# Reshaping a minibinder against a putative acetyltransferase

Target, a putative acetyltransferase from Symmachiella dynata: MRHASASDLEFIAESFVKIPRFMQSGETDAYIAALPTQVDDSIRELASRYICDDDRIALVVESEGQLIACLLGEIRQPSLTAANLGDVGFISICWVEPQFRNSGCAAKLVSEAEEWFCSRGIELLEVSYMAKNETAANVWQQLGFEPFRVLAYKSLAGD

Starting minibinder: VDSVERRKAKDGSTMFILKYHDEETDTDYLIYLIYNPKENTLTILLYENRDGKEKYSRFKFDL

Backbone model:
């Protein structure tokens, strides 16, 4: 496990579309169906920010010369902006290739991110995952994350 | 070349981001030139977009 290098850009960019592809292969709704499933230039620009920006982290895991997992995170304002909290750590992406699941990759990635956030004076971590993604909910709870907010949507398209 | 942007990555690499539209083939090119000074390597990520289809190529050179 290591920090991403600049040459890892395509793998980091692809990580933004892996969860949407997984969600759209199963049970879906209109919101999940609208998630991007193809990398474009705007996603590559976002990926480069995780590689370049000092307030962001990109971690990758290699196995036999292949990248098999990553974690992307950033220091930002808390999701509840009225909360009397300083900046928080936010985990934007944690992806492990299916054949490497249950190998402890996610736990190791999160542990390394926690050390990095702590070294930057961060005391609270947030993660966000799609409400219908039961696998993600279970993994994050096993890693010690407690759900604290649900975002719900309603379409106002005419009848 | 329509634009060039230079960006410093946290690993010490320099990234040059080049965009170019070829009018003869109606193709949009996006090129990342990545020099890693610790390895003394150049990595090229090449994206060619024509008619909504994208082709990706990767090249690495030890300098």
């Amino acid at each position: 496990m290591r920090h991403a290098s600049a040459s890892d850009l395509e793998f980091i960019a692809e990580s933004f579309v892996k969860i949407p592809r997984f969600m759209q292969s199963g049970e879906t709704d209109a919101y999940i169906a609208a998630l991007p499933t193809q990398v474009d230039d705007s996603i590559r620009e976002l990926a480069s920010r995780y590689i370049c920006d000092d307030d962001r982290i990109a971690l990758v895991v290699e196995s036999e010369g292949q990248l098999i997992a990553c974690l992307l995170g950033e220091i930002r304002q808390p999701s509840l902006t009225a909360a009397n909290l300083g900046d928080v750590g936010f985990i934007s992406i944690c992806w492990v290739e299916p054949q490497f699941r249950n190998s402890g990759c996610a736990a190791k990635l999160v542990s390394e991110a926690e050390e990095w956030f702590c070294s930057r004076g961060i005391e609270l971590l947030e993660v966000s995952y799609m409400a219908k993604n039961e696998t993600a909910a279970n993994v994050w709870q096993q890693l010690g994350f407690e759900p604290f907010r649900v975002l719900a949507y309603k379409s106002l398209a005419g009848d | 070349v329509d634009s060039v942007e230079r960006r410093k990555a946290k690993d010490g690499s320099t990234m040059f981001i080049l965009k170019y539209h070829d009018e003869e083939t109606d193709t949009d090119y996006l090129i990342y030139l990545i020099y890693n000074p610790k390895e003394n390597t150049l990595t090229i990520l090449l994206y060619e977009n024509r008619d909504g289809k994208e082709k990706y190529s990767r090249f690495k050179f030890d300098l």

The target's site combines a loop around Ser5 to Ser7, a helical patch at Leu9 and Glu10, and a largely charged stretch from Asp41 to Arg56. All structures and binding effects here are computed, not measured.

Each candidate is compared with the template, the best design so far. Substitutions are always in the binder.

## Glu32 and Asn34

What follows from glutamate in place of Tyr32 and asparagine in place of Ile34?

The pair is expected to reduce affinity sharply, and no reliable complex emerges. These strand residues originally rest against target Leu9, Arg44 and Ala6. Polar replacements probably suit that patch poorly, though either could be responsible.

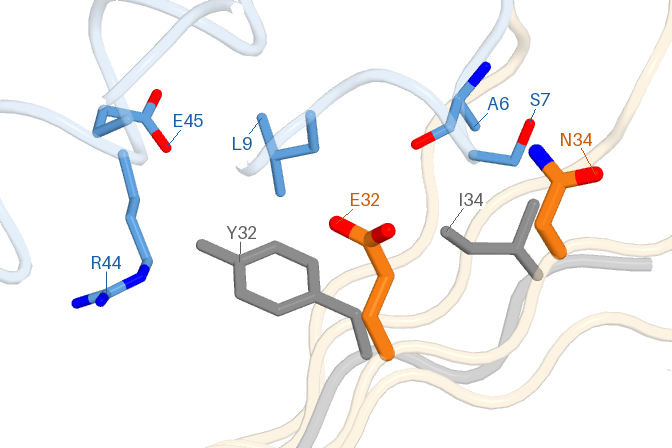
Glu32 and Asn34 near target Ala6, Leu9 and Arg44, with old side chains gray, new ones orange and target residues blue. These views use one predicted model apiece and draw its polar contacts as dashes; the text goes by what most predictions agree on, which may be fewer bonds.

## Gln10

Can the binder's loop take glutamine in place of Lys10?

Predicted affinity falls steeply. Glutamine keeps hydrogen bonds to the target backbone at Ile51, Asp53 and Arg56, but loses the one at Tyr50 and the packing along Ile51 to Asp53. Lysine's reach and charge probably suit these backbone oxygens better.

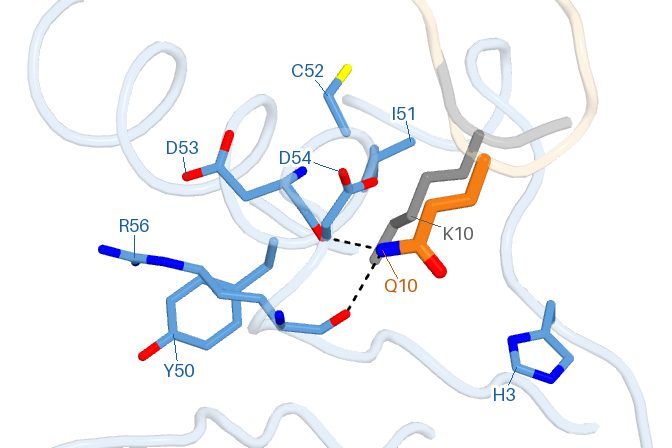
Glutamine in place of Lys10, with target Tyr50 to Asp54 and Arg56.

## Asn7 and Arg11

How does a candidate fare with asparagine in place of Arg7 and arginine in place of Asp11?

A large loss of affinity is expected, with the binder's placement uncertain. On the first strand, Arg7 reaches target Glu45, Ser48 and Cys52, while Asp11 meets target Ser5 and Ala6 from the loop. Shortening one or reversing the other's charge could explain the loss.

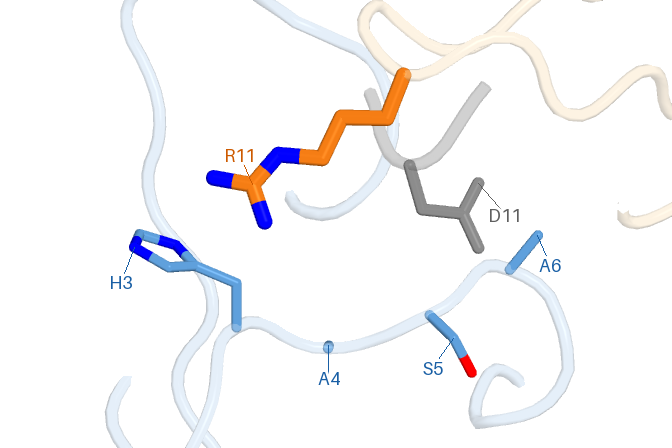
Arginine in place of Asp11, overlaid on the template's pose beside target His3 to Ala6.

## Met8

What does methionine in place of Lys8 do?

It is expected to reduce affinity. Both strand residues only graze target Cys52, so any effect seems indirect: binder Lys10 loses its backbone bond to target Ile51, and binder Arg7 nears the like charge of target Arg49.

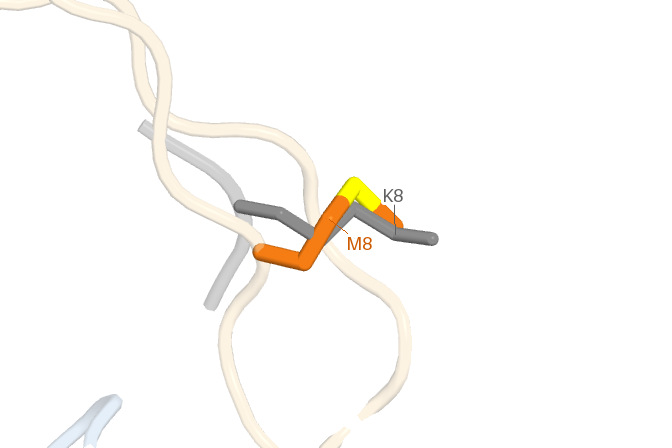
Methionine in place of Lys8, with no target residue near enough to draw.

## Gly11

And glycine in place of Asp11?

Expected affinity drops greatly, and the complex cannot be modelled with confidence. Aspartate lies against target Ser5 and hydrogen-bonds to the Ala6 backbone. Glycine removes the side chain and may also loosen the loop carrying binder Lys10.

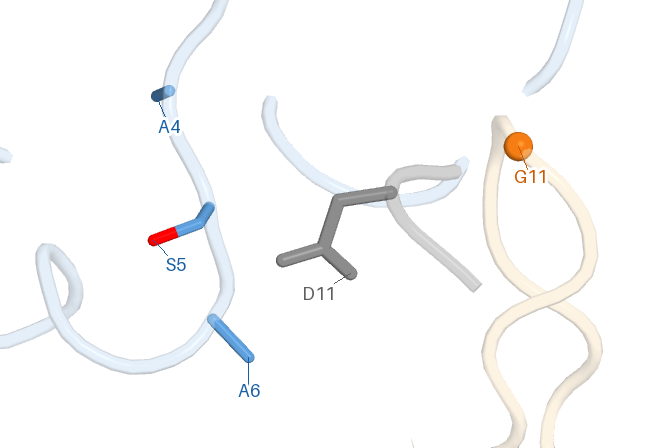
Glycine in place of Asp11, beside target Ala4, Ser5 and Ala6.

## Gln8 and Tyr61

What comes of glutamine in place of Lys8 with tyrosine in place of Phe61?

Affinity is expected to stay about level, and the template stands. Position 8 still just brushes target Cys52, and position 61, on the last strand, makes no lasting contact either way.

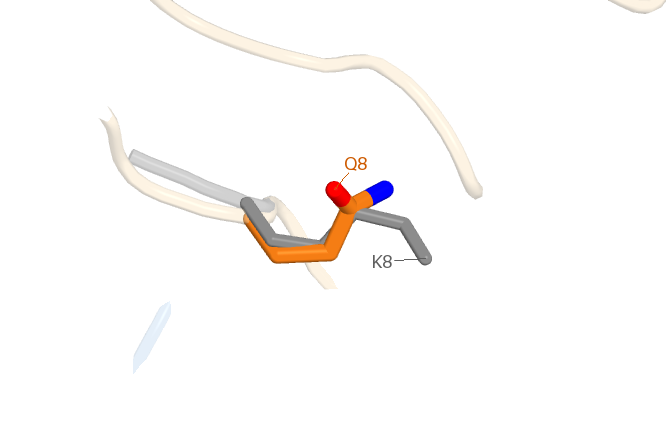
Glutamine in place of Lys8, with no target residue in drawing range.

## Phe32 and Asp40

How about phenylalanine in place of Tyr32 and aspartate in place of Asn40?

Together they are expected to reduce affinity. The ring still meets target Leu9 and Arg44, and position 40 stays off the interface. Binder Arg7, however, trades target Glu45 and Ser48 for Asp53 and approaches Arg49. Either substitution might cause this shift.

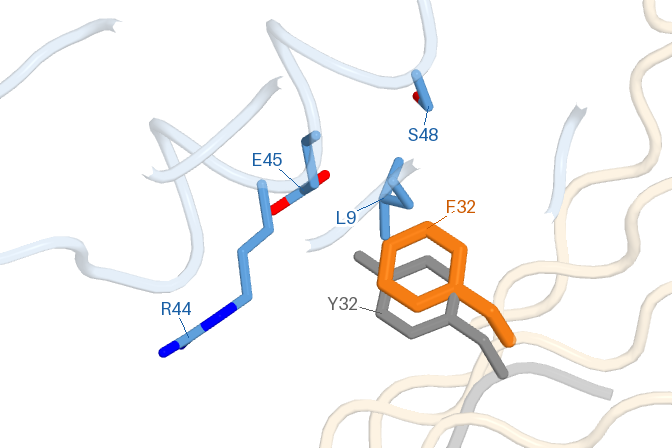
Phenylalanine in place of Tyr32, among target Leu9, Arg44, Glu45 and Ser48.

## Ile4 and Lys7

What happens with isoleucine in place of Val4 and lysine in place of Arg7?

This candidate is expected to enhance affinity and becomes the template. Lysine preserves the salt bridge to target Glu45, the hydrogen bond to Ser48 and the packing on Cys52. Position 4, on the same strand, has no stable contact before or after, so the contacts leave the gain unexplained.

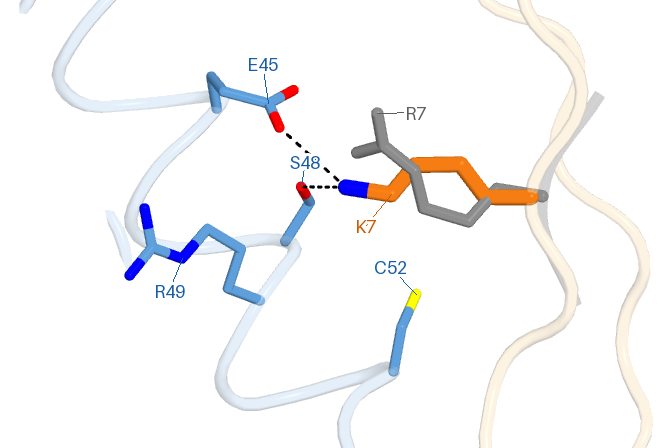
Lysine in place of Arg7, with target Glu45, Ser48, Arg49 and Cys52.

## Val30

What is the effect of valine in place of Leu30?

Predicted affinity rises, and valine is carried forward. The shorter strand residue eases away from target Asp41. Binder Asp11 and Ser13 gain hydrogen bonds to target Ser5, while binder Lys10 exchanges target Tyr50 and Ile51 for His3. Less greasy bulk beside an acid may let the binder settle differently.

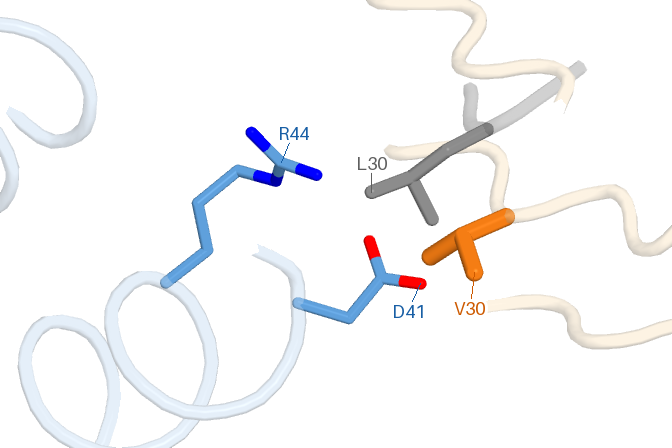
Valine in place of Leu30, near target Asp41 and Arg44.

## Phe15 and Gln49

How do phenylalanine in place of Met15 and glutamine in place of Asn49 compare with the template?

They are expected to reduce affinity. From the second strand, the ring adds target Leu9, Ile51 and Cys52 to methionine's Ala6 and Ser48, while Gln49 skims target Asp40, Asp41 and Arg44. The hydrogen bonds to target Ser5 disappear. Crowding is possible, but neither substitution is tested alone.

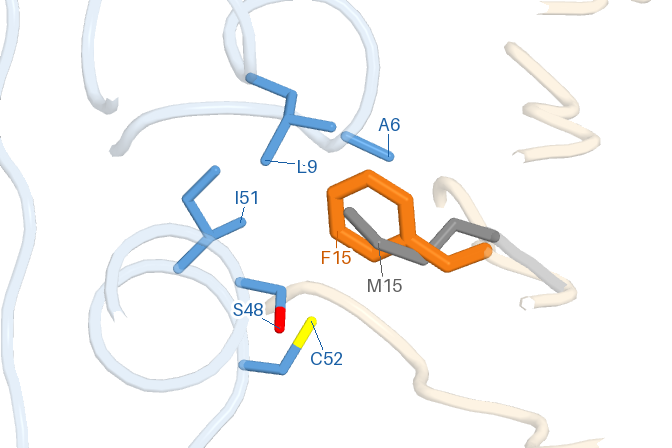
Phenylalanine in place of Met15, among target Ala6, Leu9, Ser48, Ile51 and Cys52.

## Ala17 and Val58

What about alanine in place of Ile17 and valine in place of Arg58?

Affinity is expected to fall heavily, and no dependable binding arrangement appears. In the template's strands, Ile17 lightly touches target Glu45 and Ser48, and Arg58 forms a salt bridge with target Glu10. Valine cannot make that bridge, though alanine might also undermine the binder's sheet.

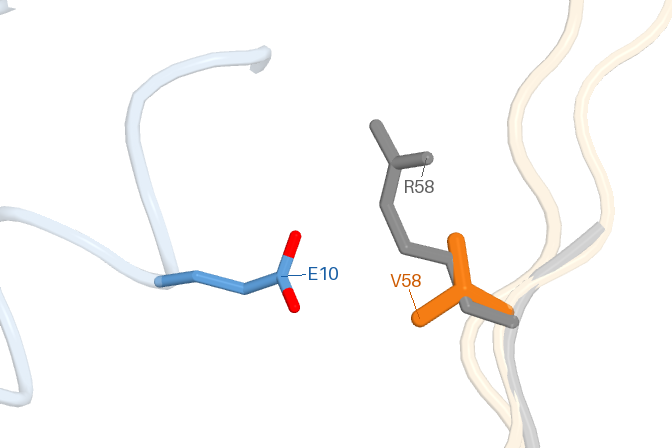
Valine in place of Arg58, overlaid on the template's pose beside target Glu10.

## Leu36 and Leu56

What results from leucine in place of both Asn36 and Tyr56?

The pair is expected to enhance affinity, and both join the template. On the third strand, packing replaces a hydrogen bond to target Ser7. On the last, a hydrogen bond to target Glu10 gives way to glancing contact. Binder Met15 gains target Leu9, while the bonds to target Ser5 go. Better nonpolar packing may outweigh these losses.

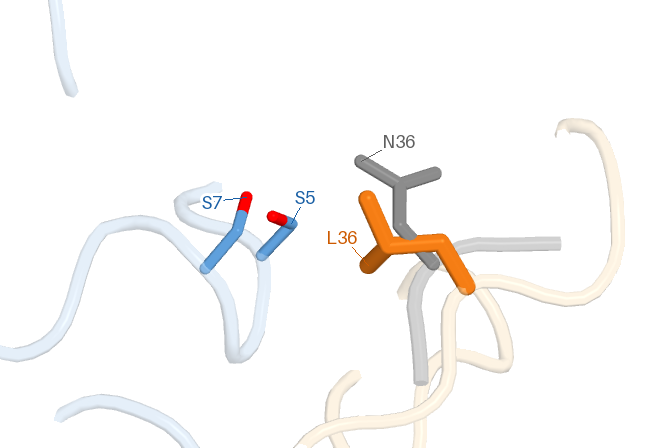
Leucine in place of Asn36, beside target Ser5 and Ser7.

## Val15

How does valine in place of Met15 fare?

It is expected to reduce affinity. Methionine spans target Ala6, Leu9 and Ser48, whereas valine only grazes Ala6 and Cys52. It seems too short for this space, and restored hydrogen bonds to target Ser5 do not compensate.

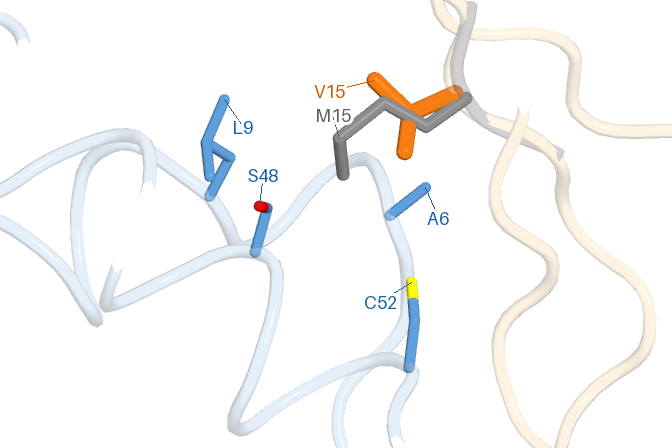
Valine in place of Met15, with target Ala6, Leu9, Ser48 and Cys52.

## Arg10 and Met32

What do arginine in place of Lys10 and methionine in place of Tyr32 bring?

A severe drop in affinity is predicted. Arginine keeps the bonds to the target backbone at Asp53 and Arg56, but loses Trp116 and nears Arg120, where repulsion is plausible. Methionine still touches target Leu9 and Arg44, yet losing the ring could also contribute.

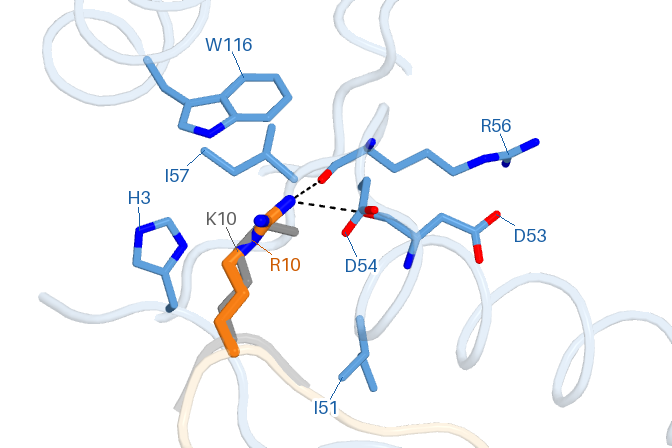
Arginine in place of Lys10, with target His3, Asp53, Arg56 and Trp116.

## Asn19 and Arg30

What changes with asparagine in place of Lys19 and arginine in place of Val30?

This combination is expected to reduce affinity. The salt bridge to target Glu45 passes from position 19 to Arg30 on the neighboring strand, which also packs against target Asp41. Lysine may be better placed, or position 30 may again favor less bulk.

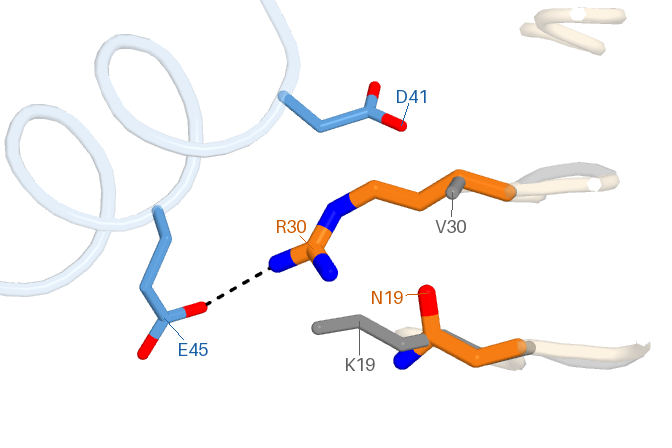
Asparagine in place of Lys19 and arginine in place of Val30, near target Asp41 and Glu45.

## Arg7

What does arginine in place of Lys7 do in this template?

Little change in affinity is expected, so lysine stays. Both meet target Ser48 and Cys52. Arginine adds a bridge to target Glu45, which lysine now lacks, but nears Arg49, perhaps cancelling the benefit. The tie hints that Ile4 contributed to the earlier gain, although the template has since changed.

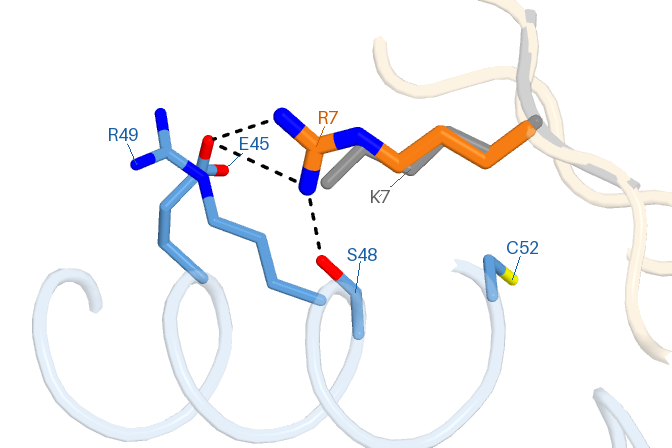
Arginine in place of Lys7, with target Glu45, Ser48, Arg49 and Cys52.

## The resulting design

The best design carries Ile4, Lys7, Val30, Leu36 and Leu56. Its interface is confidently modelled, and its predicted affinity is far above the starting design's.

Final sequence: VDSIERKKAKDGSTMFILKYHDEETDTDYVIYLIYLPKENTLTILLYENRDGKEKLSRFKFDL

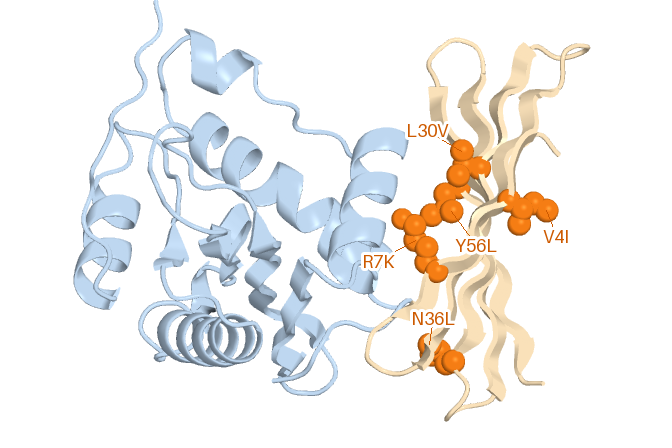
The final complex, with the target pale blue, the binder pale orange and substituted side chains as orange spheres.

## What this target wants

The predictions favor a nonpolar center: binder Met15, Tyr32, Ile34 and Leu36 against target Ala6, Ser7, Leu9 and Arg44, with a compact valine at position 30 beside target Asp41. The evidence for positions 32, 34 and 36 comes only from paired substitutions.

In the binder's loop, they favor Lys10 reaching the target backbone at Asp53 and Arg56, and Asp11 against target Ser5. Position 7 accepts lysine or arginine. The modelled salt bridges join binder Lys19, Glu54 and Arg58 to target Glu45, Arg44 and Glu10, respectively, though none is tested alone.

The predictions discourage replacing Lys10 or Asp11, shortening Met15, putting methionine at position 8 and making the center polar. Extra contacts or hydrogen bonds alone do not reliably raise predicted affinity.